The binder covers a patch of strands and loops on a cyclophilin domain-containing protein from Pantoea, where aromatic and aliphatic side chains lie among polar and charged ones.

Target sequence: MKDMLPILTSGTARRQYIFSITVAVLITATSSPGAASAAVTSAASPDAPATSETRMINMQIDHQSFTLIPAENAASRALINKLPLSVEMHELNGNEKYVDLAFSLPVGPVVTGTIHAGDVMLYGNNTLVLFYKSFHTAYRYTRIGRIDAPEALENHESMKADQRDVVTAVRVAFTT

Starting minibinder, 63 residues: DEPRISREEGMALVRQAFRLRAELAAAGFTPEQINELTKPFNDAMRELAHEYPADFERLRRAQ

In silico complex, binder last:
Amino acid sequence: MKDMLPILTSGTARRQYIFSITVAVLITATSSPGAASAAVTSAASPDAPATSETRMINMQIDHQSFTLIPAENAASRALINKLPLSVEMHELNGNEKYVDLAFSLPVGPVVTGTIHAGDVMLYGNNTLVLFYKSFHTAYRYTRIGRIDAPEALENHESMKADQRDVVTAVRVAFTT
Amino acid sequence: DEPRISREEGMALVRQAFRLRAELAAAGFTPEQINELTKPFNDAMRELAHEYPADFERLRRAQ
Repeated sequence: MKDMLPILTSGTARRQYIFSITVAVLITATSSPGAASAAVTSAASPDAPATSETRMINMQIDHQSFTLIPAENAASRALINKLPLSVEMHELNGNEKYVDLAFSLPVGPVVTGTIHAGDVMLYGNNTLVLFYKSFHTAYRYTRIGRIDAPEALENHESMKADQRDVVTAVRVAFTT
Repeated sequence: DEPRISREEGMALVRQAFRLRAELAAAGFTPEQINELTKPFNDAMRELAHEYPADFERLRRAQ
């Protein structure tokens, strides 16, 4: 007799979970990344000396501007070539805003270890992520840059005290 | 690379995360407490949102 029932999704299950406050189940294994794709590194050509002036990106959220200092890599240069960009970013985990871009960027994923508030990263080849909290992670990201004033970002109204994730989308504009 | 969890595992975990967040909010927990208590789901939330965005949005809207 097979007793392998898949998880049944039914409308009646929702009424019952109101009575159960379940302590968070430790289900997430720290998964190591699979074998790194050997082909994802763009050939960043360091043709010029590294002393070029940093090109700053303006990031506008509502009525506040932030300075995004780009990383010196192919991904950030490719993003700059796509500006101006206006996107709707969505809340995730109380740590970050994200958006799937309509285009891909060159990838150079690295193990970050610790994300810091103000980090701007690329997940996969088209997901732009703005982190406004610091935390440890095993995930690999391609660096895009960092916000110059991470405390001001973290204190922005769009980042504070809102756990209604489905209603916390914010328009963000990137310009040079 | 390939997803670290299957689509069906991700759906189940993310559904649990949204349910737990809603229950904690109804019980009067602060946003900071809710984020801390739901931290074990963060990787699954991130994976589903990125690898299966249509499925993630459907679960999000069902809240």

Every structure and binding outcome described here is computed, not measured. Each round makes one swap in the working design, the best binder so far.

Round 1 tests R46->D in helix 2, where the arginine lies against target L92 and F135 and forms a salt bridge with target E96. The swap is predicted to be strongly deleterious, and the binder cannot be placed reliably. Aspartate probably both repels E96 and lacks the reach to cover its hydrophobic neighbours.

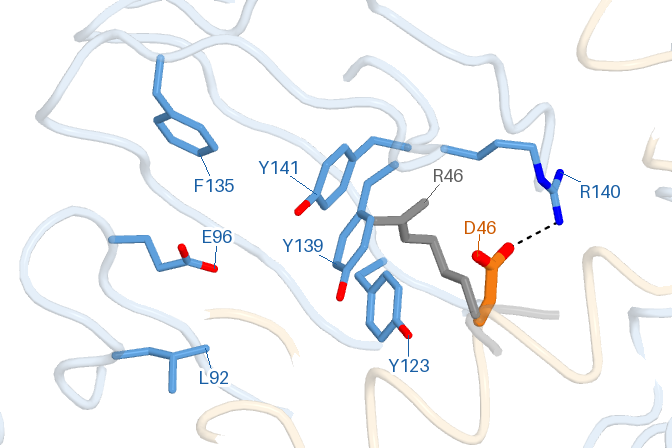
R46->D near target L92, E96 and F135, with the old side chain gray, the new one orange and target residues blue. Only one of the repeated predictions is pictured each time, with dashes for its possible hydrogen bonds; the discussion ignores those that don't recur across predictions.

Round 2 makes R60->A in helix 3, at an arginine that hydrogen-bonds to target H90. This is expected to hurt greatly. No dependable binding mode emerges, perhaps because alanine is too short to reach the target.

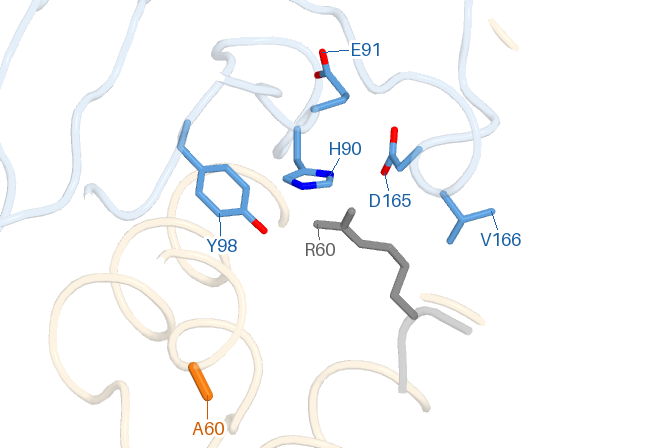
R60->A laid onto the earlier pose, near target H90, E91 and Y98.

In round 3, H50->F replaces a helix 2 histidine resting on target Y123. The swap is expected to help greatly and enters the working design. The binder shifts, its P31 leaves target A161, and F50 settles among target L92, Y98, Y123, T127 and V129. A nonpolar ring likely suits this largely hydrophobic strand surface better than the smaller, polar imidazole.

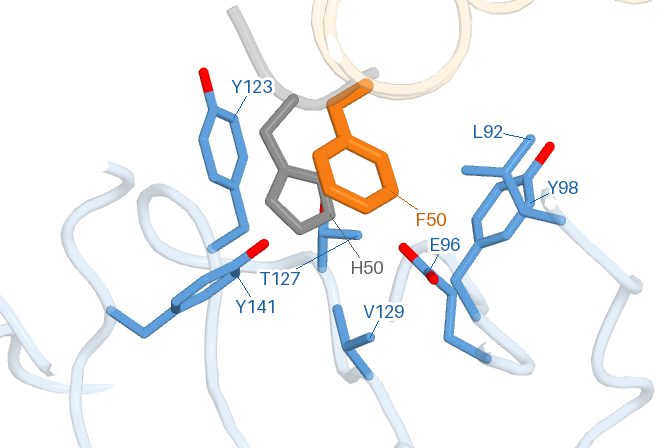
H50->F among target L92, Y98, Y123, T127 and V129.

Round 4 tries I34->Y in helix 2, where isoleucine only grazes target Q163. The predicted effect is strongly deleterious, leaving no credible placement. The old contact does not explain this, although a bulky ring might disturb the binder's own packing.

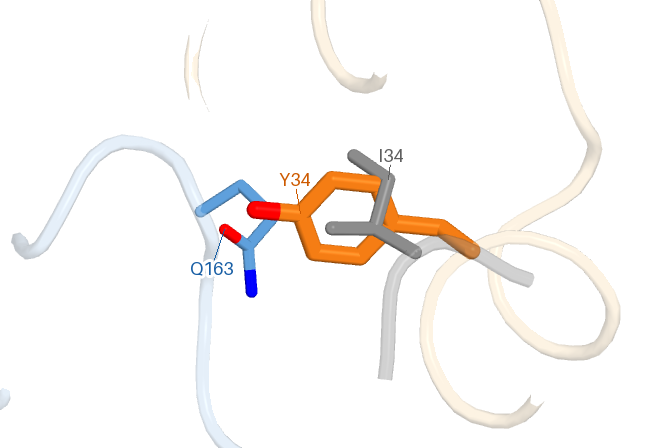
I34->Y laid onto the earlier pose, beside target Q163.

Round 5 introduces L13->E in helix 1, at a leucine with no consistent target contact. It is expected to hurt. In a shifted pose, the glutamate forms a salt bridge with target R14, and binder F41 meets target R14 and Y17. These contacts lie outside the main site and may not repay the cost of a charge at this position.

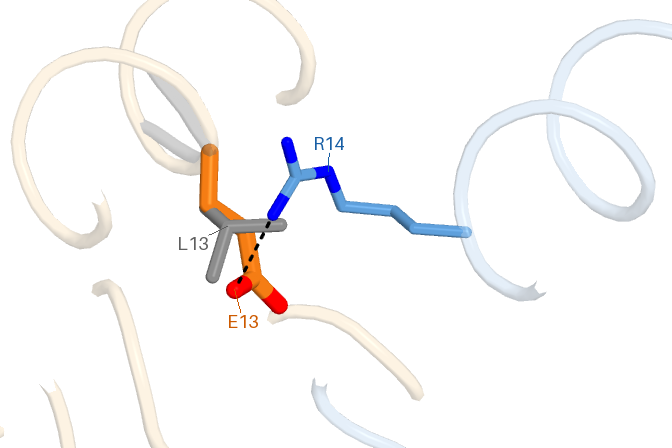
L13->E beside target R14, with the old binder laid onto the new pose.

Round 6 makes E2->R in the N-terminal loop, where glutamate has no lasting target contact. Predicted to be beneficial, the swap joins F50 in the working design. The pose adjusts and R2 lies against target Y139, suggesting that its long side chain extends the interface onto this aromatic loop residue.

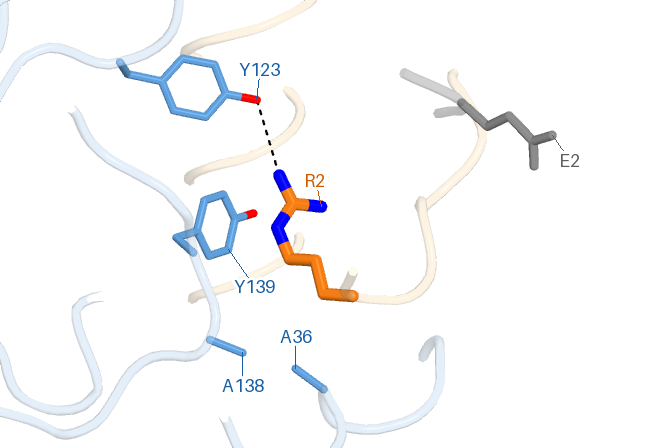
E2->R near target A138 and Y139, with the old binder laid onto the new pose.

In round 7, F50->M replaces the ring touching target L92, Y98, Y123, T127 and V129. The change is predicted to be deleterious. The binder moves, and methionine keeps only Y98, Y123 and T127. A flexible chain probably fills this site less well than a broad ring.

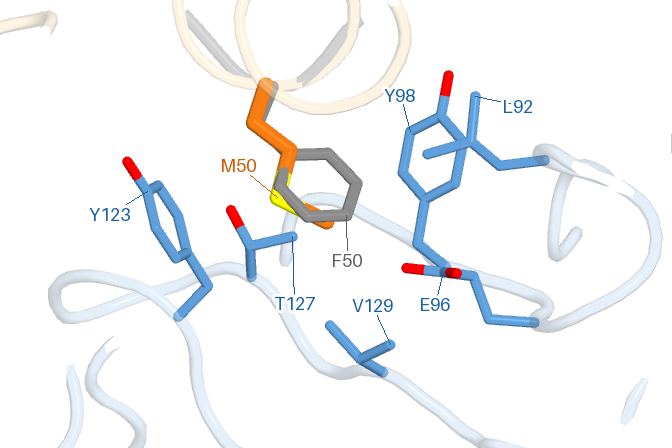
F50->M near target Y98, Y123 and T127, with the old binder laid onto the new pose.

Round 8 tests P53->Y in helix 3, where proline just brushes target D100. It is expected to hurt severely, and the binder's position becomes uncertain. So slight a contact explains little; proline may instead shape the start of the helix, or tyrosine may not fit.

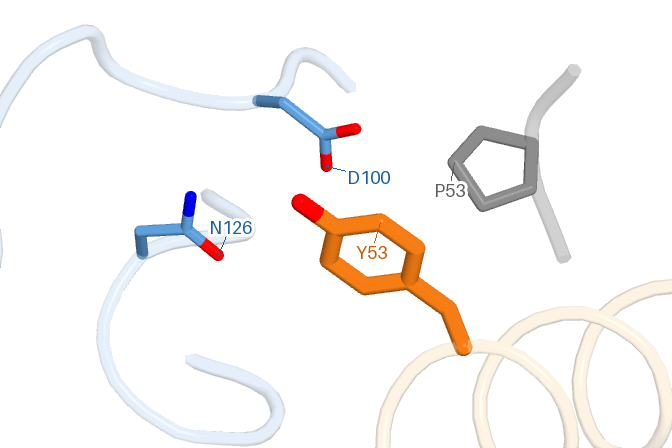
P53->Y laid onto the earlier pose, near target D100 and N126.

Round 9 makes F50->H at the ring spanning target L92, Y98, Y123, T127 and V129. This reversal is predicted to be strongly deleterious. In the altered pose, histidine touches only target Y123 and Y141, while binder P31 and R60 lose target Q163 and V167, respectively. As in round 3, a larger, less polar ring appears preferable.

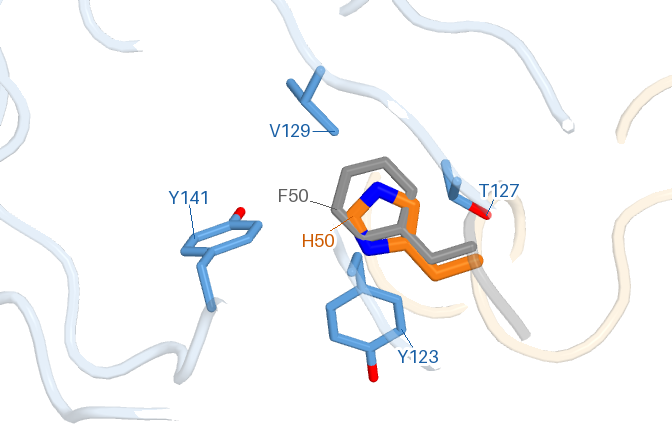
F50->H near target Y123 and Y141, with the old binder laid onto the new pose.

Round 10 tries R60->P, at an arginine that now rests against target V167. The swap is expected to hurt greatly and yields no trustworthy complex. Proline may distort helix 3, but alanine's similar result suggests that losing the long, charged side chain matters too.

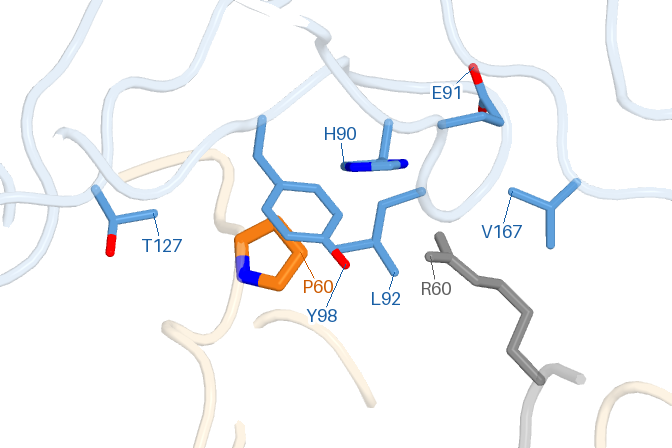
R60->P laid onto the earlier pose, near target H90 and V167.

In round 11, F29->A trims a loop residue with no persistent target contact. The predicted effect is neutral, and the working design retains F29. The pose shifts, but alanine makes no regular contact either, so the ring seems to contribute little to the interface.

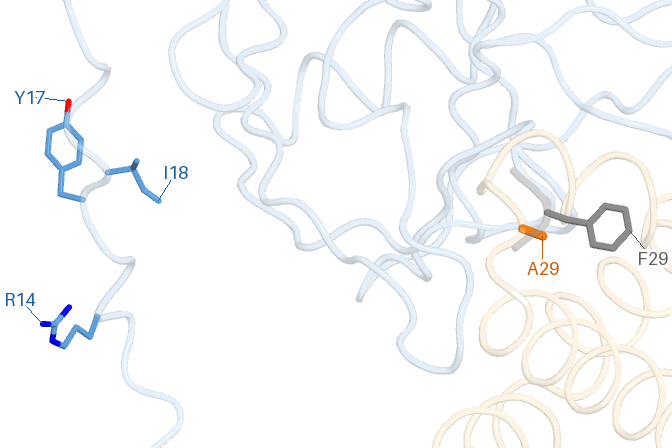
F29->A with target R14, Y17 and I18.

Round 12 introduces R46->E, where arginine pairs with target E96 and now touches target Y139 as well as L92 and F135. It is predicted to be strongly deleterious, with no reliable placement. Glutamate is longer than aspartate but presumably brings the same charge conflict with E96.

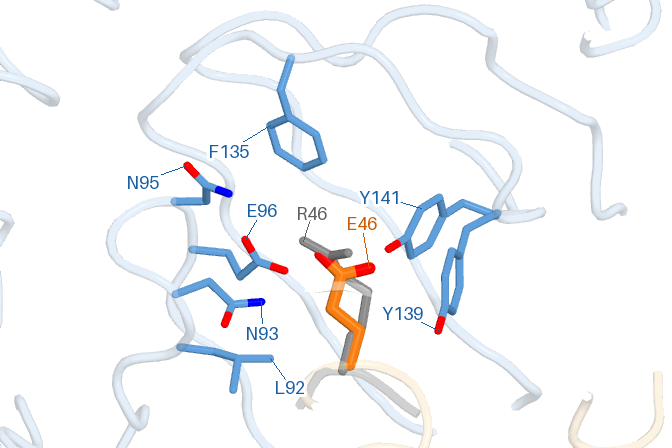
R46->E laid onto the earlier pose, near target L92, E96, F135 and Y139.

Round 13 tests L13->A, at the helix 1 leucine that lacks a regular target partner. The swap is predicted to be neutral and is not kept. Alanine also finds no partner, and binder R60 loses target V167 as the pose shifts, so that contact appears dispensable. Round 5's penalty thus probably reflects adding glutamate more than removing leucine.

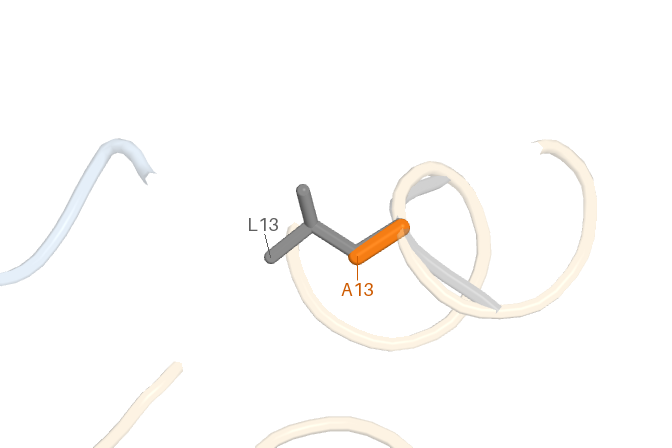
L13->A with the old binder laid onto the new pose and no target residue close enough to draw.

Round 14 makes F50->Y, adding a hydroxyl to the ring seated on target L92, Y98, Y123, T127 and V129. It is expected to make little difference, and F50 stays. With the binder repositioned, tyrosine hydrogen-bonds to target E96 and Y141 and trades packing against L92 and Y98 for Y139 and Y141; binder P31 loses target Q163. The gains plausibly offset the losses.

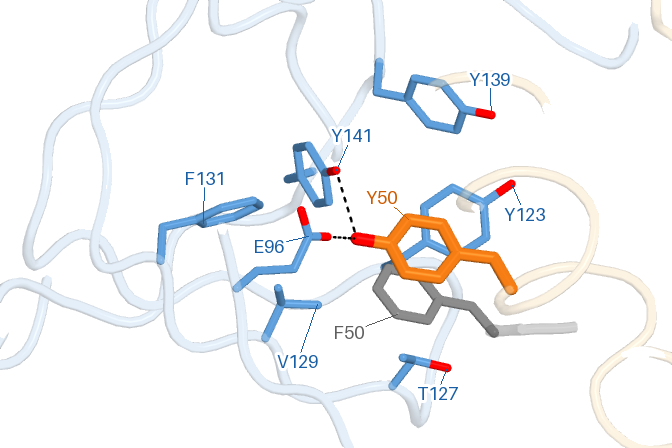
F50->Y among target E96, Y123, Y139 and Y141.

In round 15, N42->F replaces a helix 2 asparagine that touches target N93 and shares a backbone hydrogen bond with it. This is expected to hurt substantially. Phenylalanine still touches N93, but the bond disappears and the binder shifts. Binder K39, F50 and P53 gain contacts with target N95, Y141 and D100, respectively, while binder E47 and E51 lose hydrogen bonds to target Y139 and Y123. The bulky ring likely pushes helix 2 away from these polar partners.

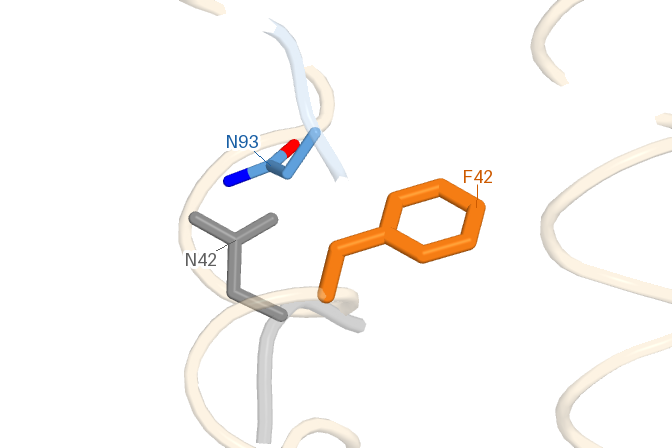
N42->F beside target N93, with the old binder laid onto the new pose.

Round 16 tries R46->L, at the arginine that bridges to target E96 and covers target L92, F135 and Y139. The swap is predicted to be strongly deleterious, and no convincing complex results. Since uncharged leucine also fares badly, repulsion is unlikely to be the whole story: the site seems to need arginine's positive charge, its reach, or both.

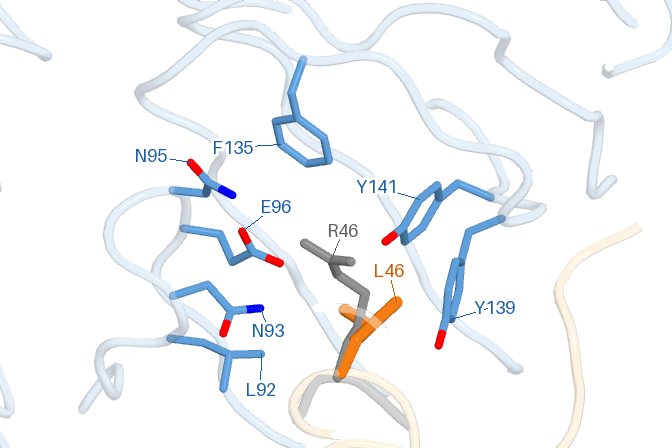
R46->L laid onto the earlier pose, near target L92, E96, F135 and Y139.

The best design overall carries H50->F and E2->R and is predicted to be far better than the start.

Final sequence: DRPRISREEGMALVRQAFRLRAELAAAGFTPEQINELTKPFNDAMRELAFEYPADFERLRRAQ

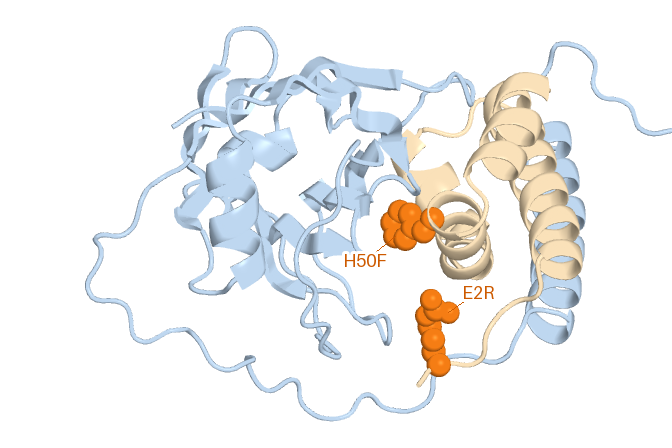
The whole final complex, with the target pale blue, the binder pale orange and the changed side chains, R2 and F50, as orange spheres.

The predictions favor a binder whose helix 2 carries the interface. Position 50 does best with phenylalanine or tyrosine against target Y123, T127 and V129. Position 46 calls for arginine, pairing with target E96 while covering nearby hydrophobic residues, and position 42 for a compact polar residue such as asparagine beside target N93. At the edges, arginine is favored at binder position 60 and at position 2, next to target Y139. Binder L13 and F29 each tolerate alanine. The predictions argue against acids or leucine at 46, histidine or methionine at 50, alanine or proline at 60, glutamate at 13, and bulky aromatic rings at 34, 42 and 53.